Design review: a minibinder against a membrane-associated phospholipid phosphatase

Target phosphatase sequence: MKKIILLAFLQLTFFSAVAQNSIVKDSTVMDSVKNTKFSYKQLIIPTVLIGYGFWGIESGQIKSFNSQIRDEITENIDNKVSIDDFSRYVPAVSVYALNAFGVKGKNNMRDRSVILATSTIITVVTVFGLKSITNVERPDGTSNDSFPSGHTAIAFAGAEFMYQEYKDKSIWYGVAGYAIAAGTGIFRMYNNRHWLTDVALGAGIGILATKTAYWMNPYITRKLFGEKQTKSTSFIAPSYNGRQFLICYSKTF

Starting minibinder, 85 residues: DMKEIEKLISKAIKLMIKGMKLVAKAPFGDPKENHKNYTKLLKEHKKLYKEYKKEAKKNGMSKPLMALIAFNMLNILIYKAMIAQ

Modelled complex:
Amino acid sequence: MKKIILLAFLQLTFFSAVAQNSIVKDSTVMDSVKNTKFSYKQLIIPTVLIGYGFWGIESGQIKSFNSQIRDEITENIDNKVSIDDFSRYVPAVSVYALNAFGVKGKNNMRDRSVILATSTIITVVTVFGLKSITNVERPDGTSNDSFPSGHTAIAFAGAEFMYQEYKDKSIWYGVAGYAIAAGTGIFRMYNNRHWLTDVALGAGIGILATKTAYWMNPYITRKLFGEKQTKSTSFIAPSYNGRQFLICYSKTF
Amino acid sequence: DMKEIEKLISKAIKLMIKGMKLVAKAPFGDPKENHKNYTKLLKEHKKLYKEYKKEAKKNGMSKPLMALIAFNMLNILIYKAMIAQ
């Protein structure tokens, strides 16, 4: 049992290491990967979430804290709220809605859909694998597949997707996505379906899955569509005025 | 049965550690040698997948074995992406 938990932890840290270092020094690395510079600071939050989640499997102190949080959140509650069944999809769907209304994200329809599909596959496979081996009992006693929260993982994968697509326009798109994802995790605890540590690990998995999907995208699109990944910059000029700023264009990309 | 699963888990852990060390060294190493090492690791993960299938035929599919297969498939995809890049 402890060895399989160690393997799961190593798997997630391997995702982190690959995302951190895949850009550099591989003679087959595409230029688009090099231009997706990765700061190790972006891994701090998901690493903490994942570490806390795994520590909580064995720590009596963290288990006690989980019970205290569950008791505080569920005190005097007798209603189920199903909003988290829908809110988990809101960040990802918002990317598509924003693009449809003219607020263009980083990627076109094809590429962002491939990224989302890749992220979803990594998320679902990882969550399923962990639920199959950890056997954590849910707070409501209904089953032993509590760890980690799948709703939370999907919500945070979507939030990171929204962040990655819009970070160059405004950080507030990512902030909104993460707020909705955090709310989804809180409602899982409110519905007595998951412990705090389940939610923490779910969030970490979702974030890492999406970061990995962006790293893998050049390879996946090459396999699916048979094209070399090229860096392209959408550039619609010009605008003409008396204070000449530019004329034409397309020079970049 | 449980002893075979524990052996497979230990093999997976050793292979994961080997891969993590390689990825950590990759920015400071020779790109041609890195490519060879990723190819070798891909082959080792494919071999480990065959061992998982053999265990499934012999003793049936258990929950730990399902998790081993799932993680191994993700790693195979990652190494293919690393080699192609």

The site was a largely hydrophobic, helical surface formed by three stretches of the target: K3 to K25, I122 to I133 and W215 to K223. Binder helix 1 ran along the first stretch, while helix 3 touched all three. Amid the nonpolar packing, binder S10 hydrogen-bonded to target K3, and binder N75 to target Q11. All structures and binding outcomes here were computed by a predictive model, and none was measured.

1. The first candidate was P31H+F71Y+I83N. Binder F71, in helix 3, had rested against target A8 and Q11, while P31 in helix 2 and I83 in helix 3 had no lasting target contact. It ranked far lower than the start, which remained the running best. The model could not place it reliably. Burying a hydroxyl at position 71 may have been costly, but the three effects could not be separated.

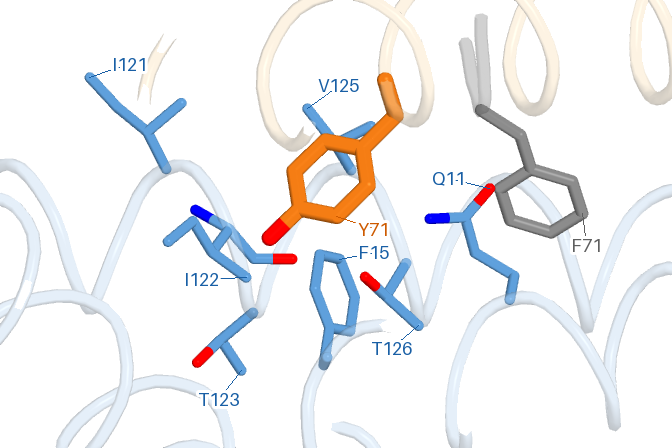
F71Y overlaid on the earlier pose near target Q11, F15 and I122, with the old side chain gray, the new one orange and target residues blue. Dashes in these pictures mark polar contacts in a single prediction; a bond that most other predictions lack is treated as absent in the text.

2. A81T changed a helix 3 alanine that touched target W215 and Y219. Predicted affinity was essentially unchanged, and the start was retained. Threonine kept both contacts and also reached target M216, suggesting room for a small branched side chain but little reward for it.

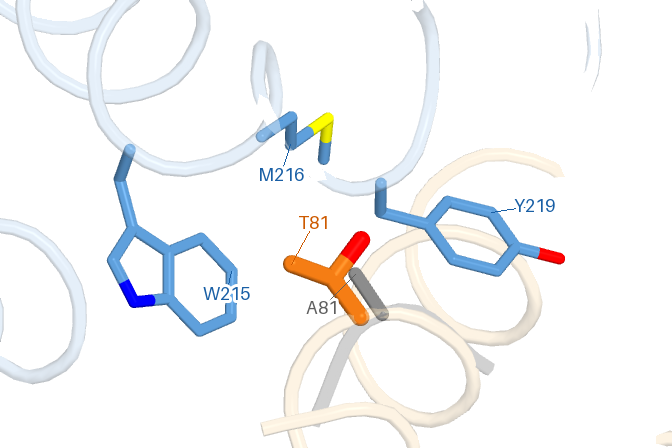
A81T beside target W215, M216 and Y219.

3. I13H replaced a helix 1 isoleucine nestled among target K3, L6, L7 and L10. The candidate ranked lower and was dropped. Histidine kept those neighbours and hydrogen-bonded to the backbone of K3 and L7. However, binder S10 lost its hydrogen bond to target K3, and binder M16 and N75 parted from target L10 and F14, respectively. The polar ring probably fitted this leucine-rich patch less well than isoleucine.

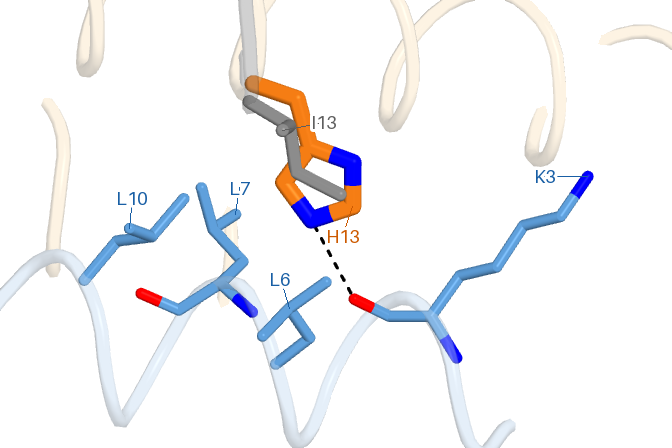
I13H among target K3, L6, L7 and L10.

4. E6K+I9H+A84S altered both ends of the binder. In helix 1, E6 had no persistent partner and I9 lay against target K3 and I4. In helix 3, A84 touched target Y219 and made a backbone hydrogen bond to R222. Predicted affinity decreased sharply, and the edits were discarded. No dependable pose emerged. Placing lysine near target K3 or losing aliphatic packing at position 9 could have contributed, though neither was tested alone.

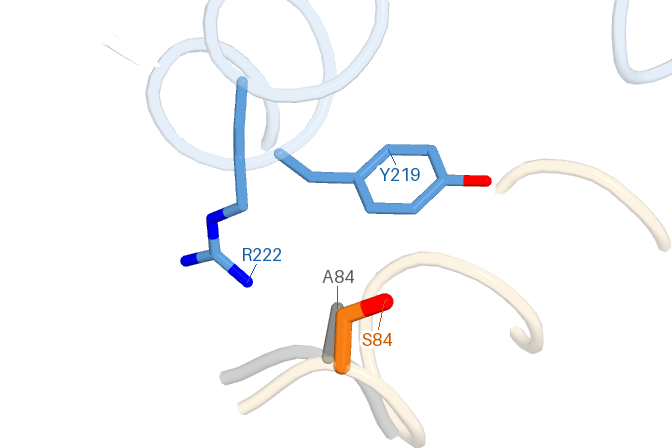
A84S with target Y219 and R222.

5. A70G removed a helix 3 methyl group that only grazed target V125. This candidate was predicted to bind more tightly and became the running best. Glycine made the same marginal contact, so the contacts did not explain the gain. Glycine usually destabilizes helices, but its small size may have eased the fit here.

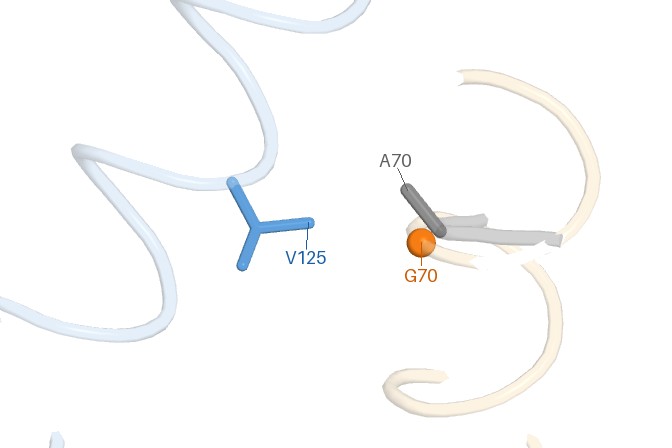
A70G next to target V125.

6. L74F+L77F+A81I enlarged three helix 3 residues. Binder L74 had contacted target F15, I122 and V125, binder L77 target M216, and binder A81 target W215 and Y219. The combination ranked far worse than the running best and was not kept. Its binding position was uncertain. Crowding along this helix face was a plausible cause, with no single edit identifiable as responsible.

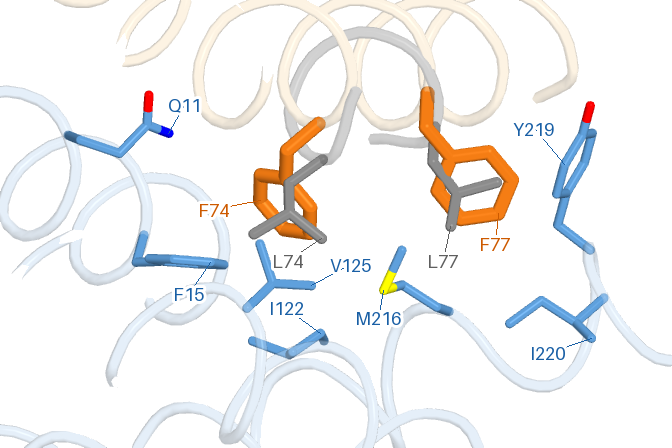
L74F and L77F with target F15, I122, V125, M216 and Y219.

7. M82F replaced a methionine near the end of helix 3 that lay against target V18 and W215. Predicted affinity increased, and the edit joined A70G in the running best. Phenylalanine preserved both contacts and added target N21, although binder L77 lost touch with target M216. The broad, rigid ring probably covered this surface better than the flexible methionine.

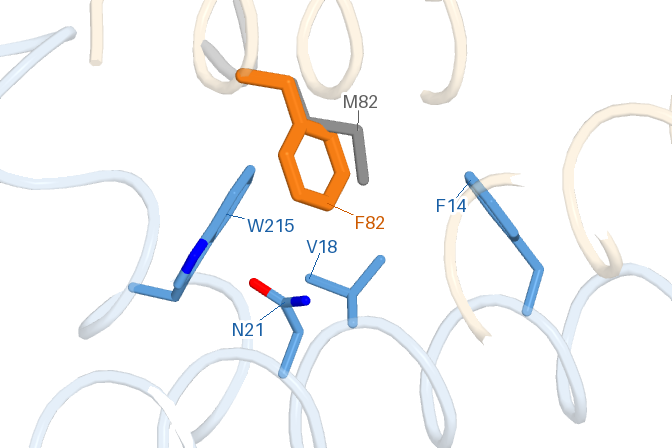
M82F near target F14, V18, N21 and W215.

8. E6D+M16Q+A81T combined two helix 1 edits with the threonine from candidate 2. Binder E6 had only brushed target K3, binder M16 had contacted target L10, Q11 and F14, and binder A81 still touched target W215 and Y219. The candidate ranked higher, and all three edits were carried forward. D6 formed a salt bridge with target K3, Q16 kept the methionine's partners, and T81 added target M216. Binder I17, L74 and L77 also gained contact with target L10, F15 and M216, respectively. Since A81T alone had been neutral, the salt bridge or the amide beside target Q11 may have mattered more, but neither was isolated.

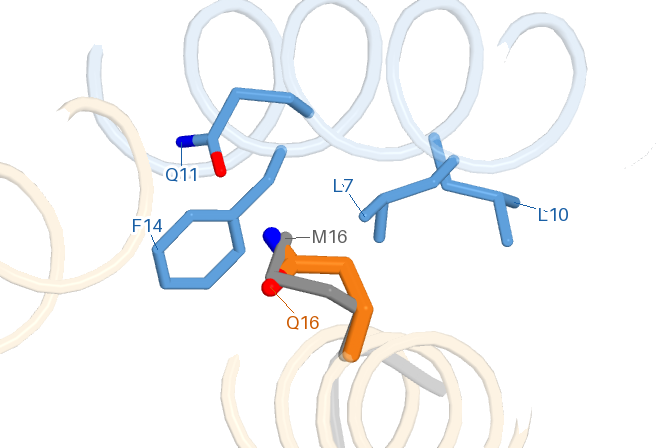
M16Q alongside target L7, L10, Q11 and F14.

9. I9Y put an aromatic ring where the helix 1 isoleucine met target K3 and I4. The candidate was predicted to bind far more weakly, so isoleucine stayed. The model found no convincing bound arrangement. Tyrosine may have been too bulky or polar here, a reading also consistent with the candidate containing I9H.

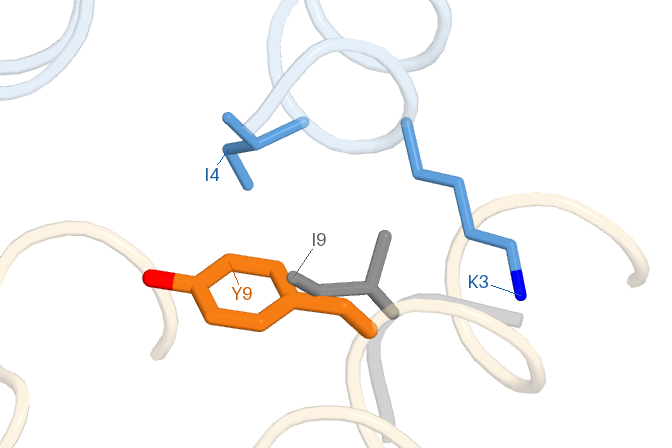
I9Y superimposed on the earlier pose beside target K3 and I4.

10. Y79R exchanged a helix 3 tyrosine that leaned on target F14. It ranked far lower, leaving the running best unchanged. Without a reliable pose, new contacts could not be assigned. The likely cost was trading aromatic packing for a charge beside a mostly nonpolar surface.

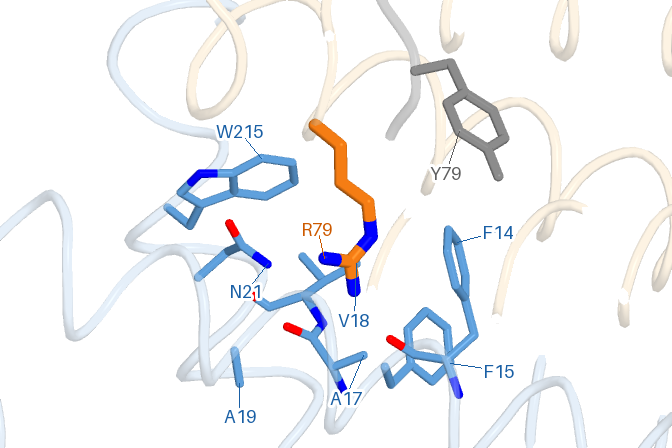
Y79R overlaid on the earlier pose near target F14, F15, V18 and W215.

11. I17L swapped a helix 1 isoleucine touching target L10 for its isomer. The ranking held about level, and the edit was not adopted. Leucine made the same contact, so either shape apparently served. Binder K80 no longer sat near the like charge of target K223, with no evident net benefit.

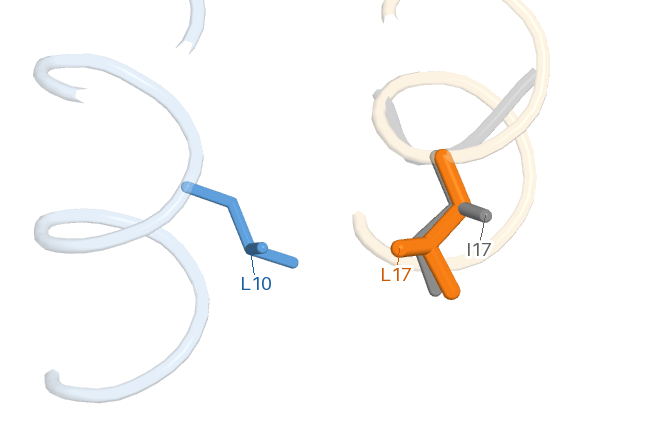
I17L against target L10.

12. P27R replaced a proline at the end of helix 1 that made glancing contact with target N21. Predicted affinity decreased greatly, and proline was retained. Arginine reached target V24, but binder L74 lost target F15, binder I78 lost target V18, and binder K80 moved away from target K223. These distant changes suggested that proline's constrained backbone helped position the binder's helices.

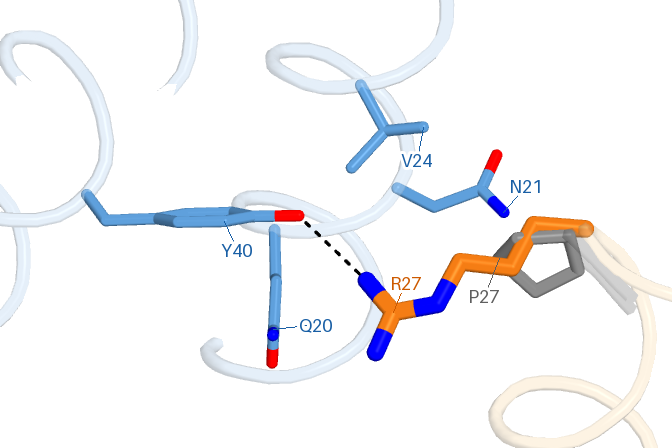
P27R with target Q20, N21, V24 and Y40.

13. V23I+M66I+L77E edited three nonpolar contacts. V23 in helix 1 had touched target F14 and A17. In helix 3, M66 had met target F128, and L77 had met target M216 and Y219. The candidate ranked about the same, and the running best stood. Both isoleucines kept their predecessors' partners, while E77 traded its packing for a salt bridge with target K223. Binder A67 gained target I133, but binder Q16 and I78 lost target Q11 and M216, respectively. Gains and losses may have cancelled.

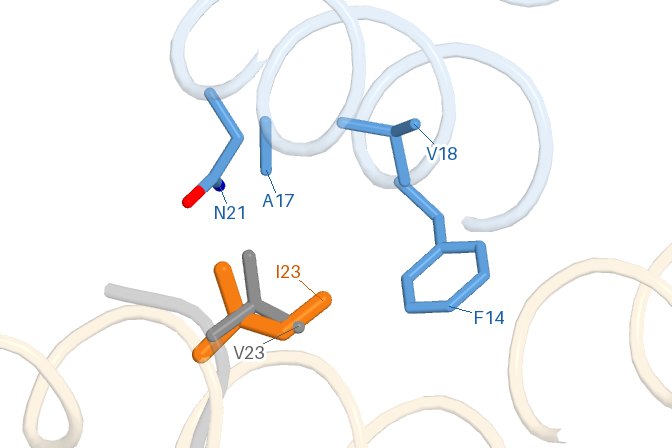
V23I near target F14, A17, V18 and N21.

14. D6E+L74A+L77A lengthened the acid paired with target K3 and shortened two helix 3 leucines. Binder L74 had sat among target F15, I122 and V125, and binder L77 against target M216 and Y219. The candidate ranked far worse and was set aside. E6 lost the salt bridge, A74 retained only target F15, and A77 scarcely reached target M216. Binder I17, A67 and I78 also lost contacts. Underfilled packing and the broken charge pair were both plausible causes.

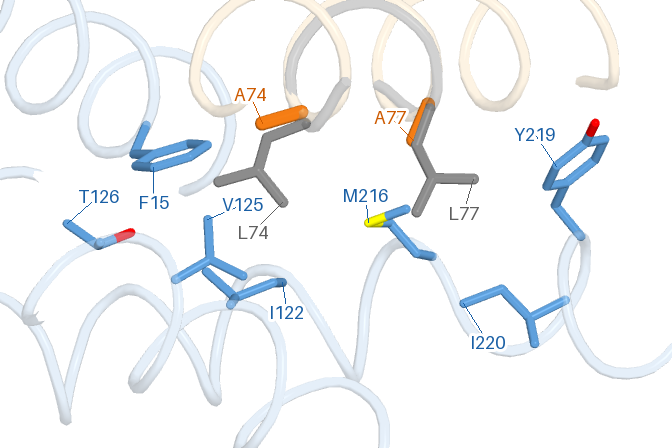
L74A and L77A facing target F15, I122, V125, M216 and Y219.

15. F71W+L77F+A84M added bulk along helix 3. Binder F71 had contacted target L7, A8 and Q11, binder L77 target M216 and Y219, and binder A84 target Y219. Predicted affinity decreased steeply, and none of the edits was kept. The model did not settle on a trustworthy complex. Overfilling was a reasonable inference, though it could not be traced to one position.

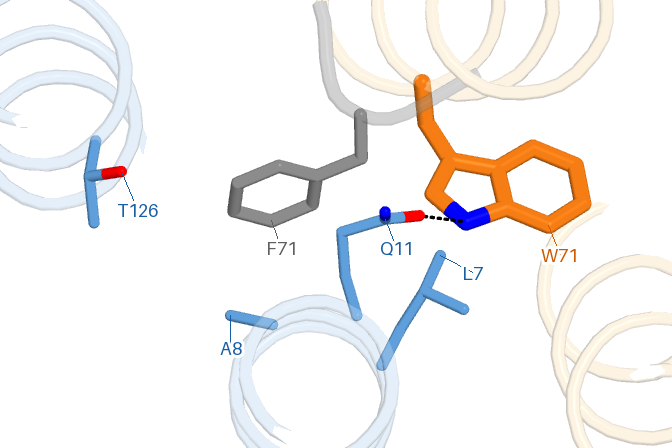
F71W beside target L7, A8, Q11 and T126.

The overall best was candidate 8, which carried E6D+M16Q+A70G+A81T+M82F. It ranked far higher than the start and had a confidently predicted interface.

Final sequence: DMKEIDKLISKAIKLQIKGMKLVAKAPFGDPKENHKNYTKLLKEHKKLYKEYKKEAKKNGMSKPLMALIGFNMLNILIYKTFIAQ

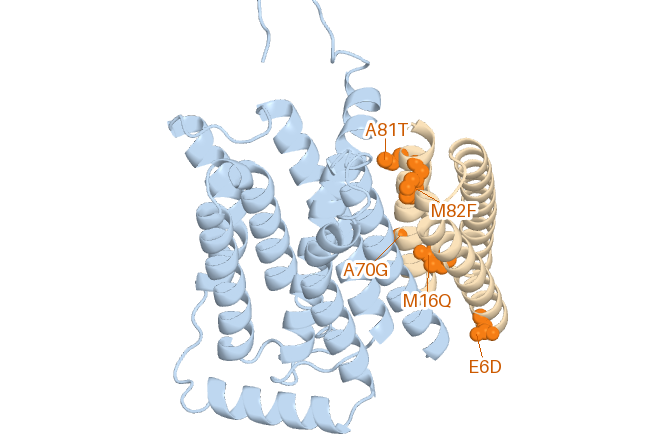
The whole final complex, with the target pale blue, the binder pale orange and side chains that differ from the start as orange spheres.

The predictions favored a closely fitted, mostly hydrophobic face built from two helices. On binder helix 1, that meant aliphatic I9 and I13 against the target's K3 to L10 stretch, isoleucine or leucine at 17, and proline at 27. Binder D6, paired with target K3, and Q16, beside target Q11, were favored as part of a combined change. On helix 3, F71, L74 and the unedited I78 formed the central packing, while N75 hydrogen-bonded to target Q11. Single edits supported glycine at 70, tyrosine at 79 against target F14, and phenylalanine at 82 against target V18 and W215. Position 81 accepted alanine or threonine, and position 77 tolerated glutamate near target K223 in one combination.

The predictions disfavored tyrosine at binder position 9, histidine at 13 and arginine at 27 or 79. Candidates that enlarged several helix 3 residues or trimmed both L74 and L77 also ranked far lower. Although that evidence came only from combined edits, it favored keeping positions 71, 74 and 77 close to their original size.